A tryptophan sits directly ahead of the two active-site cysteines of bacterial thioredoxin, and its broad indole ring is the landmark of the site used here. The binder is a helical minibinder of 74 residues. Every complex described below is a prediction, and every effect on binding comes from computed assessments of those models, not from measurement.

The target's sequence is: METKEWVGHADDCTFESAVLKTDRPALVDFWAPWCGPCRALAPVLEEIGKAYDGRANVIKVNVDESPKTAANYGVQSIPTLLFIREGKVRETLVGLTTKDKLAALIDRNLPE

The starting binder's sequence is: GEFEEILRLIERFRGEENLSARFKLFRLIRERIREYGISEEERREVEELLREVKERDNMPEKFYERMLRTLFSQ

Predicted complex (target, then binder):
């Protein structure tokens, strides 16, 4: 069965527990169904989630369903990616990107 | 009227290529629908207009349905 995803989801109710109160760093993707580049990014995020399993979580937040979280982080465009470690935004990337750029972003912000 | 404003916003959303502006337009459309309310017939008209967006963007049916649920929910 190949329906298992390496990418999690959070909303206004679960963001704190899924992203802020975890010991594991998170790459957070703000997206929406009507955003073409966001949909194009999805397979890249799956690859990253698999490559960094156990070291960083990949979490998607639908901005239409979670407006408070989007507002709290000042999201004004999508896709927007945040790398969050120890409850703090370490890096922000706006717009479509590549697996290599995301891997480099994660690597420079992981401990060690 | 109020419904015509919603239709004009959807037309702007459909043609908007700047994703930041498009993001703000979607939130505004949702806000106006919630504020004014729309009839079942008016909702179907909105759905038809947004189906053109779905086709233009090659949006899968499941994402189109999710977009509509969010737009008309709460």
């Amino acid at each position: 069965m190949e329906t298992k995803e390496w990418v999690g989801h959070a909303d206004d109710c679960t963001f704190e527990s899924a992203v802020l109160k975890t010991d594991r760093p998170a790459l957070v993707d703000f997206w929406a169904p009507w955003c073409g580049p966001c949909r194009a990014l999805a397979p890249v995020l799956e690859e990253i989630g698999k490559a960094y399993d156990g070291r960083a979580n990949v979490i998607k937040v639908n901005v239409d369903e979670s407006p408070k979280t989007a507002a709290n982080y000042g999201v004004q465009s999508i896709p927007t990616l945040l790398f969050i470690r120890e409850g703090k935004v370490r890096e922000t990337l706006v717009g479509l990107t590549t697996k290599d750029k995301l891997a480099a972003l994660i690597d420079r912000n992981l401990p060690e | 009227g109020e419904f015509e404003e919603i239709l004009r916003l959807i037309e702007r959303f459909r043609g908007e290529e700047n994703l930041s502006a498009r993001f703000k337009l979607f939130r505004l459309i949702r806000e106006r629908i919630r504020e004014y309310g729309i009839s079942e017939e008016e909702r179907r008209e909105v759905e038809e207009l947004l189906r053109e967006v779905k086709e233009r963007d090659n949006m899968p049916e499941k994402f189109y349905e999710r977009m509509l649920r969010t737009l008309f929910s709460q």

The tryptophan is the target's W34, in a loop with P33 and C35. Nearby on the target are P37 and R39 in a helix, W31 in a strand, a loop carrying V63, D64 and E65, and the stretch from V75 to I78. The binder faces this surface mainly with its second and fourth helices. Each variant is made from the working design, meaning the best one so far, and is compared with it.

The first variant combines F23Q and F26L in the binder's second helix. F23 lies against the target's W34, V63, V75, Q76 and I78, while F26 rests on W34 and D64. The pair underperforms in silico, and the model no longer places the binder reliably. Putting a polar amide into a largely hydrophobic contact while shrinking its neighbor probably costs too much packing around W34, though the two swaps cannot be judged separately.

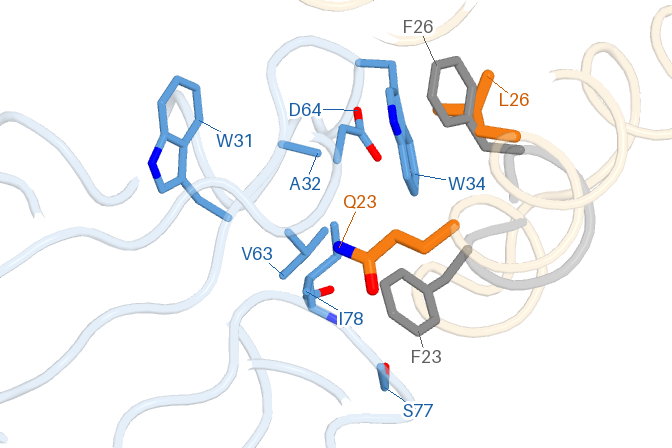
F23Q and F26L are laid onto the earlier pose near the target's W34, V63, D64 and I78, with old side chains in gray, new ones in orange and target residues in blue. In every panel, a dashed line is a polar contact in that particular model; only those that persist from model to model count as bonds in the text.

L19Q comes earlier in the same helix, where the leucine touches the target's P37. This swap is predicted to strengthen binding, and it joins the working design. Glutamine still lies against P37, so the contacts do not explain the gain. One possibility is that the spot is partly exposed, suiting a side chain that can lean on the proline while offering a polar tip to water.

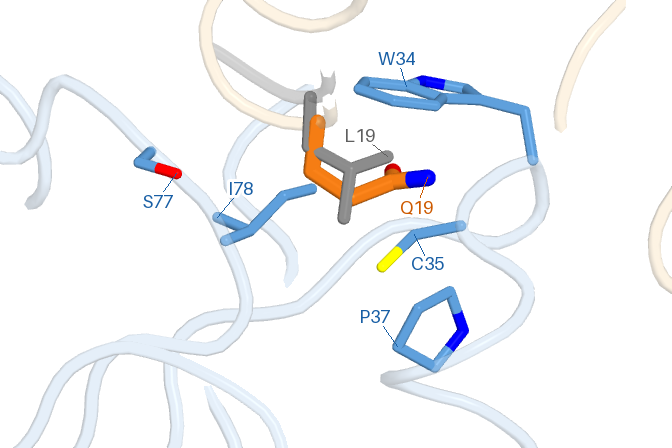
L19Q is shown near the target's W34, C35 and P37.

Next is R22Y. The binder's arginine lies along the target's W34 and also hydrogen-bonds to that residue's backbone. The variant is expected to be a much weaker binder, with no trustworthy docking arrangement. Tyrosine can pack against a tryptophan, but its rigid ring probably cannot do so while also delivering a donor to the backbone, as the long, flexible arginine does.

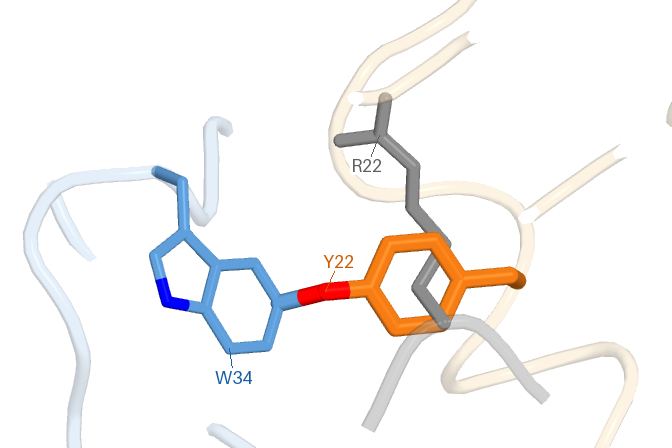
R22Y is shown beside the target's W34.

On the binder's fourth helix, T70Y replaces a threonine that sits against the target's D64 and E65. It underperforms badly in silico. The binder's position becomes uncertain, so there are no new contacts to read, but a large ring may simply not fit where a small polar side chain meets this acidic loop.

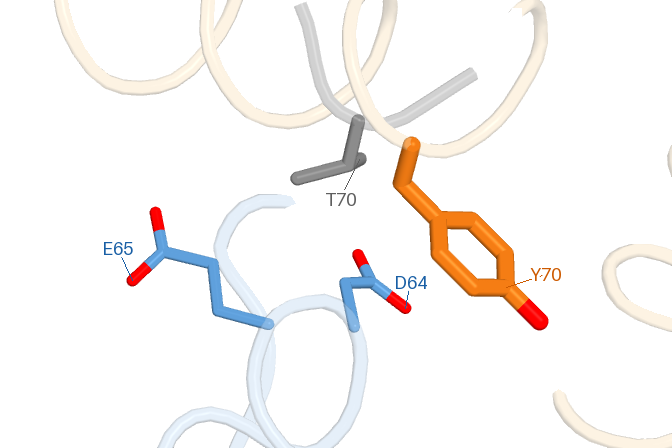
T70Y is shown with the target's D64 and E65.

Q19F returns to the binder's glutamine that rests on the target's P37. The prediction is weaker binding. The phenylalanine contacts W34 instead of P37, and the binder's F23 loses touch with I78. Since glutamine does better here than either leucine or phenylalanine, extra hydrophobic surface does not seem to be what this position needs.

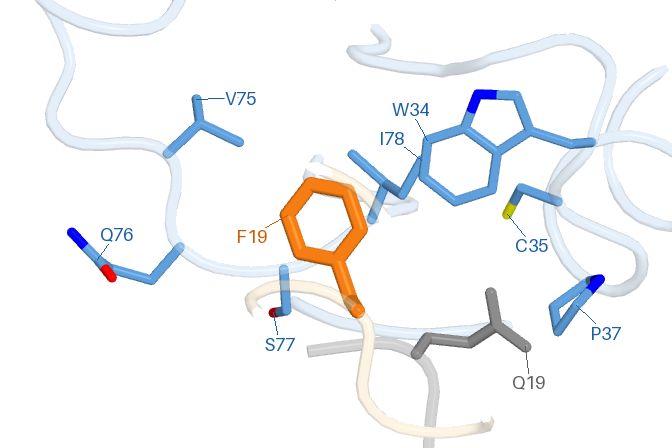
Q19F is shown among the target's W34, C35, P37 and I78.

R22N puts a short amide in place of the binder's arginine, which both covers the target's W34 and bonds to its backbone. Binding is predicted to weaken sharply, and the model cannot settle on a placement. Asparagine can donate hydrogen bonds, but it probably lacks the reach, and it has neither the charge nor the long stem that arginine can lay against an indole.

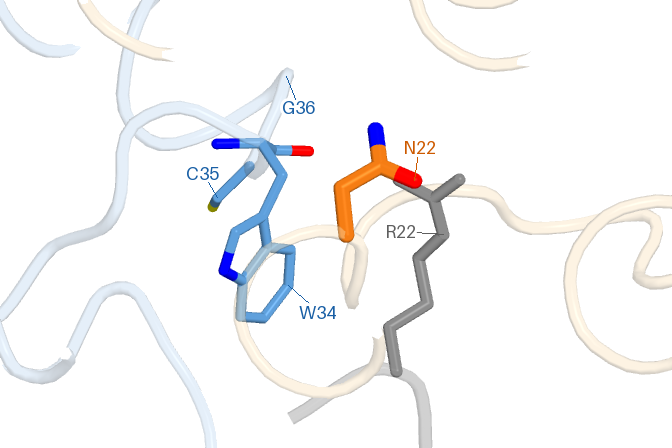
R22N is laid onto the earlier pose beside the target's W34, C35 and G36.

The next variant pairs F13Y in the binder's first helix with M59F in the loop before its fourth. F13 touches the target's W34, and M59 touches both W34 and R39. Together the swaps give what is expected to be a far weaker binder, without a dependable model of the complex. A hydroxyl in a nonpolar spot or a stiff ring replacing a pliable methionine could each disturb the fit around W34, and either or both may be responsible.

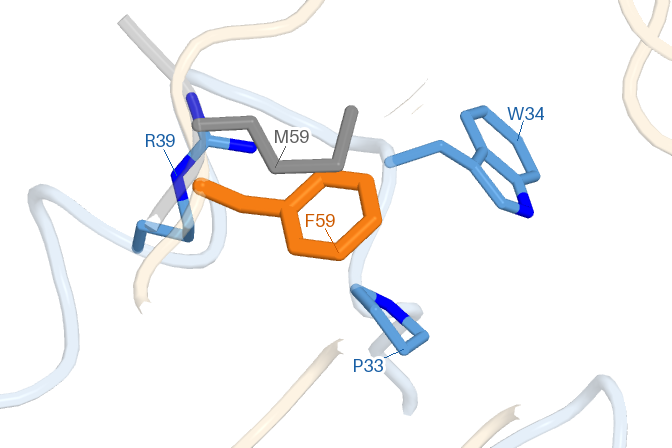
M59F is shown with the target's P33, W34 and R39.

S20G removes a side chain from the binder's second helix, a serine that hydrogen-bonds to the backbone of the target's Q76. The variant outperforms the working design in silico and replaces it, so L19Q and S20G are both carried forward. The glycine makes a hydrogen bond to S77 through its own backbone, while the binder's F23 gives up its contact with I78. Glycine usually costs a helix some stability, but here it may let the main chain approach the target more closely.

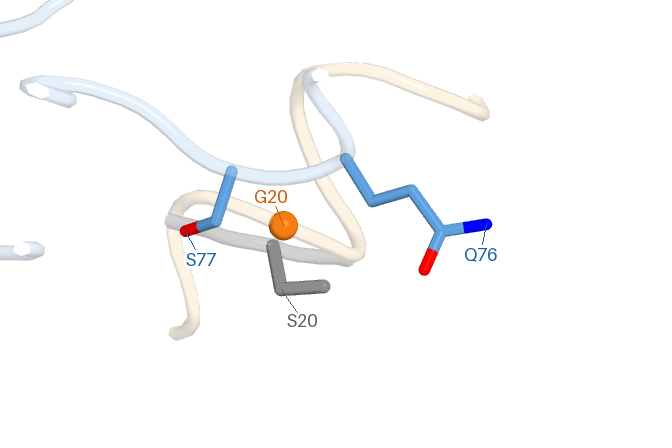
S20G is shown next to the target's Q76 and S77.

R14K changes an arginine in the binder's first helix that has no consistent contact with the target. Predicted binding is essentially unchanged, and the swap is not kept. Lysine also stays clear of the target, and it preserves the positive charge, so the interface presumably has little to respond to.

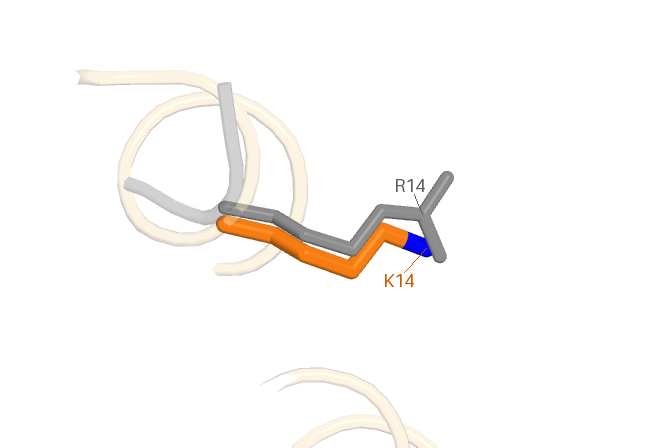
R14K is shown with no target residue close enough to draw.

F63Y adds a hydroxyl to a ring on the binder's fourth helix that lies against the target's P33 and R39. In silico it performs about as well as the working design, which stays as it is. Tyrosine touches the same residues, suggesting that the ring does the work and the hydroxyl is merely tolerated.

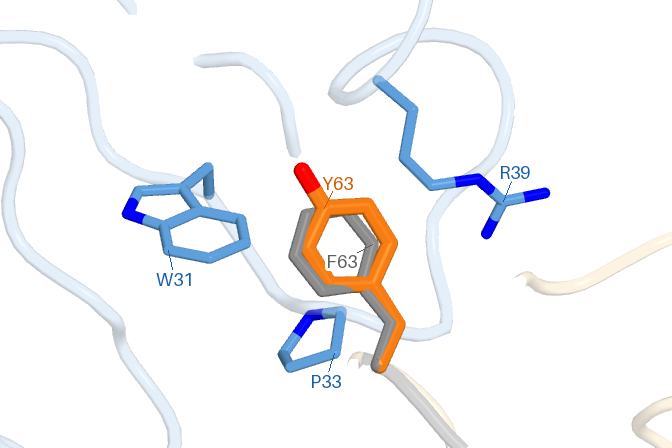
F63Y is shown with the target's W31, P33 and R39.

In K24R, the binder's lysine sits on the second helix without a lasting hold on the target. The swap makes no appreciable difference to predicted binding and is left out. Arginine only grazes the target's Q76, apparently too lightly to matter.

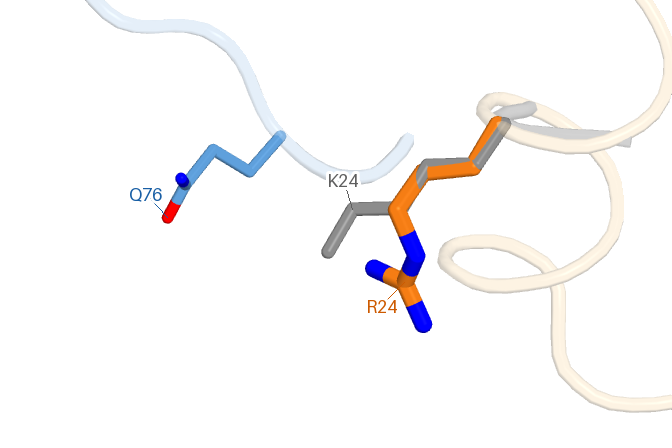
K24R is shown near the target's Q76.

R66L replaces an arginine on the binder's fourth helix that rests on the target's W31 and P33 and forms a salt bridge with E65. This variant is expected to be a weaker binder. The leucine turns up against a different patch, W34, V63, Q76, S77 and I78, which suggests that the binder has shifted to another orientation. Leucine cannot pair with E65, and that charge pair may help hold the original arrangement.

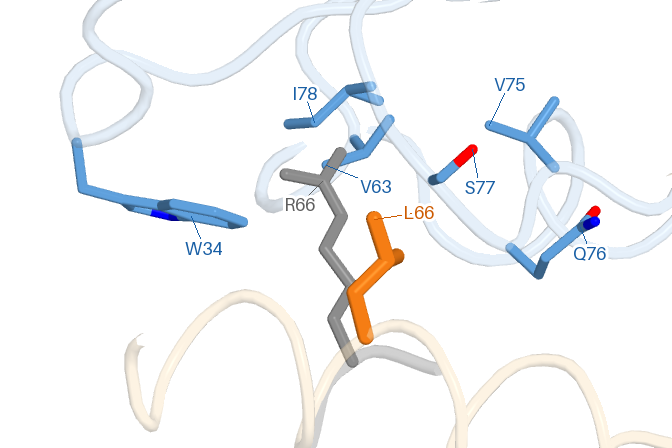
R66L is shown with the old binder laid onto the new pose, near the target's W34, V63, Q76, S77 and I78.

Another variant combines F23L with F63Y. At this stage the binder's F23 touches the target's W34, V63, V75 and Q76, and its F63 touches P33 and R39. The pair is predicted to strengthen binding greatly, and both swaps enter the working design. L23 keeps W34 and Q76 but lets go of V63 and V75, while Y63 adds W31 to its contacts.

Because F63Y alone changed little in the same background, F23L is the likelier source of the gain, although the two may cooperate. Leucine is smaller than phenylalanine yet, unlike the glutamine tried earlier, still hydrophobic, so it may let the helix seat more comfortably against W34. A side chain that touches more of the target is not necessarily the better fit.

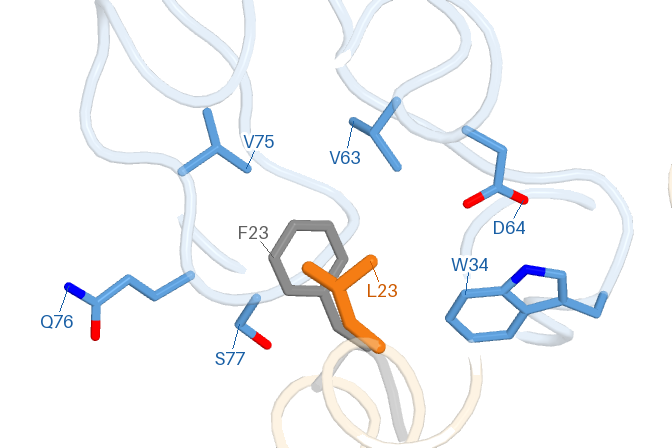
F23L is shown among the target's W34, V63, V75 and Q76.

I38L alters a binder loop residue that makes no regular contact with the target. The variant neither outperforms nor underperforms in silico to any real degree, and it is not adopted. Leucine likewise stays off the interface, as one might expect from such a conservative change.

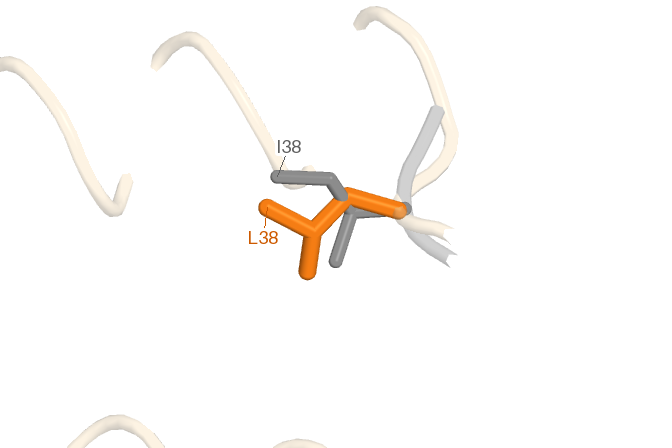
I38L is shown with no target residue within drawing range.

R22Y is then paired with F26Y. The binder's R22 supplies the packing and backbone hydrogen bond at the target's W34, and F26 lies against W34 and D64. Predicted binding falls steeply, and the docking becomes unreliable. R22Y alone had a similar effect on an earlier design, so it could account for this result, which says little about tyrosine at position 26.

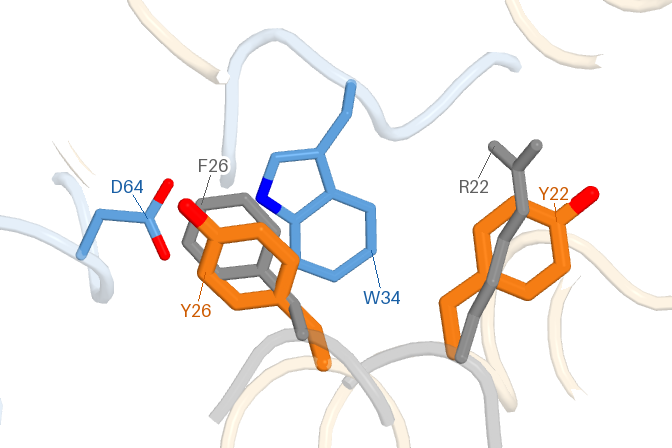
R22Y and F26Y are shown with the target's W34 and D64.

R22F with R66N changes the binder's arginine at the target's W34 along with the one that touches W31 and P33 and pairs with E65. The result is expected to be a much weaker binder, and no credible placement emerges. Phenylalanine has no side-chain donor for the W34 backbone, and asparagine has no charge to offer E65. Both losses agree with the earlier single swaps at these positions, but their shares cannot be separated.

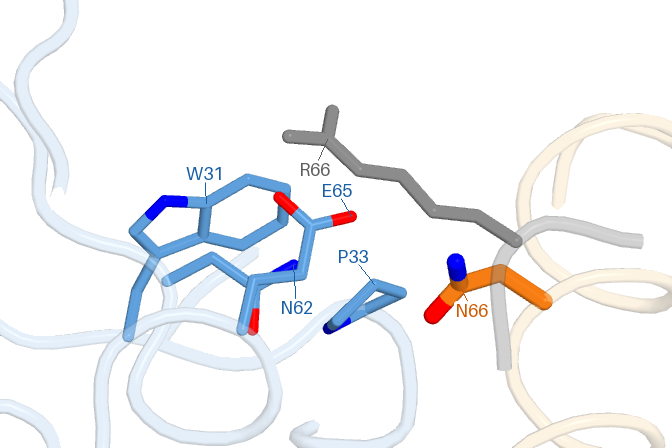
R66N is shown near the target's W31, P33, N62 and E65.

The best design overall carries L19Q, S20G, F23L and F63Y. It far outperforms the starting binder in silico, and its interface is modelled with confidence.

Its sequence is: GEFEEILRLIERFRGEENQGARLKLFRLIRERIREYGISEEERREVEELLREVKERDNMPEKYYERMLRTLFSQ

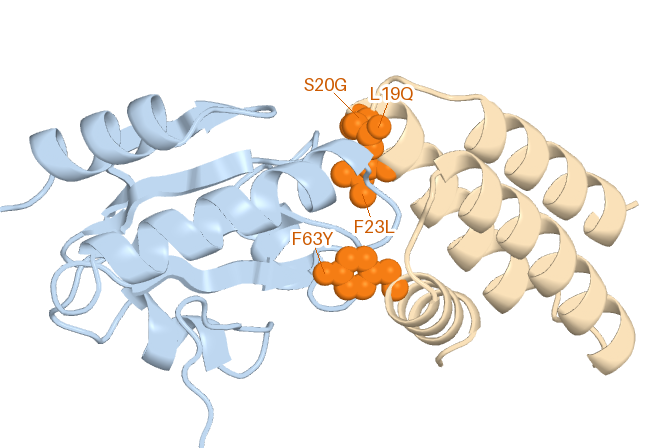
The whole final complex is shown with the target in pale blue, the binder in pale orange and the side chains that differ from the start as orange spheres.

For this target, the predictions favor a binder that encloses W34. Here the binder's F13, L23, F26, M59 and M67 provide the hydrophobic surround, and R22 both lies along the tryptophan and bonds to its backbone. Every variant that replaces R22 is predicted to bind far more weakly. Along the same helix, the models prefer glutamine at 19 against the target's C35 and P37, glycine at 20 with its backbone bonded to S77, and probably a medium-sized aliphatic residue at 23.

On the other side of the site, they favor arginine at binder position 66 to pair with the target's E65, and the small threonine at 70 beside D64 and E65. Either phenylalanine or tyrosine serves at 63, against P33 and R39. The binder's R30 bond to the D64 backbone and its D57 backbone bond to R39 persist in the final model, though neither is tested by a swap.

The changes to avoid, by these predictions, are aromatic rings at binder positions 19, 22 and 70, a short amide at 22, and loss of the charge at 66. The pairs F23Q with F26L and F13Y with M59F are also disfavored, while conservative swaps at 14, 24 and 38, outside the main interface, offer little either way.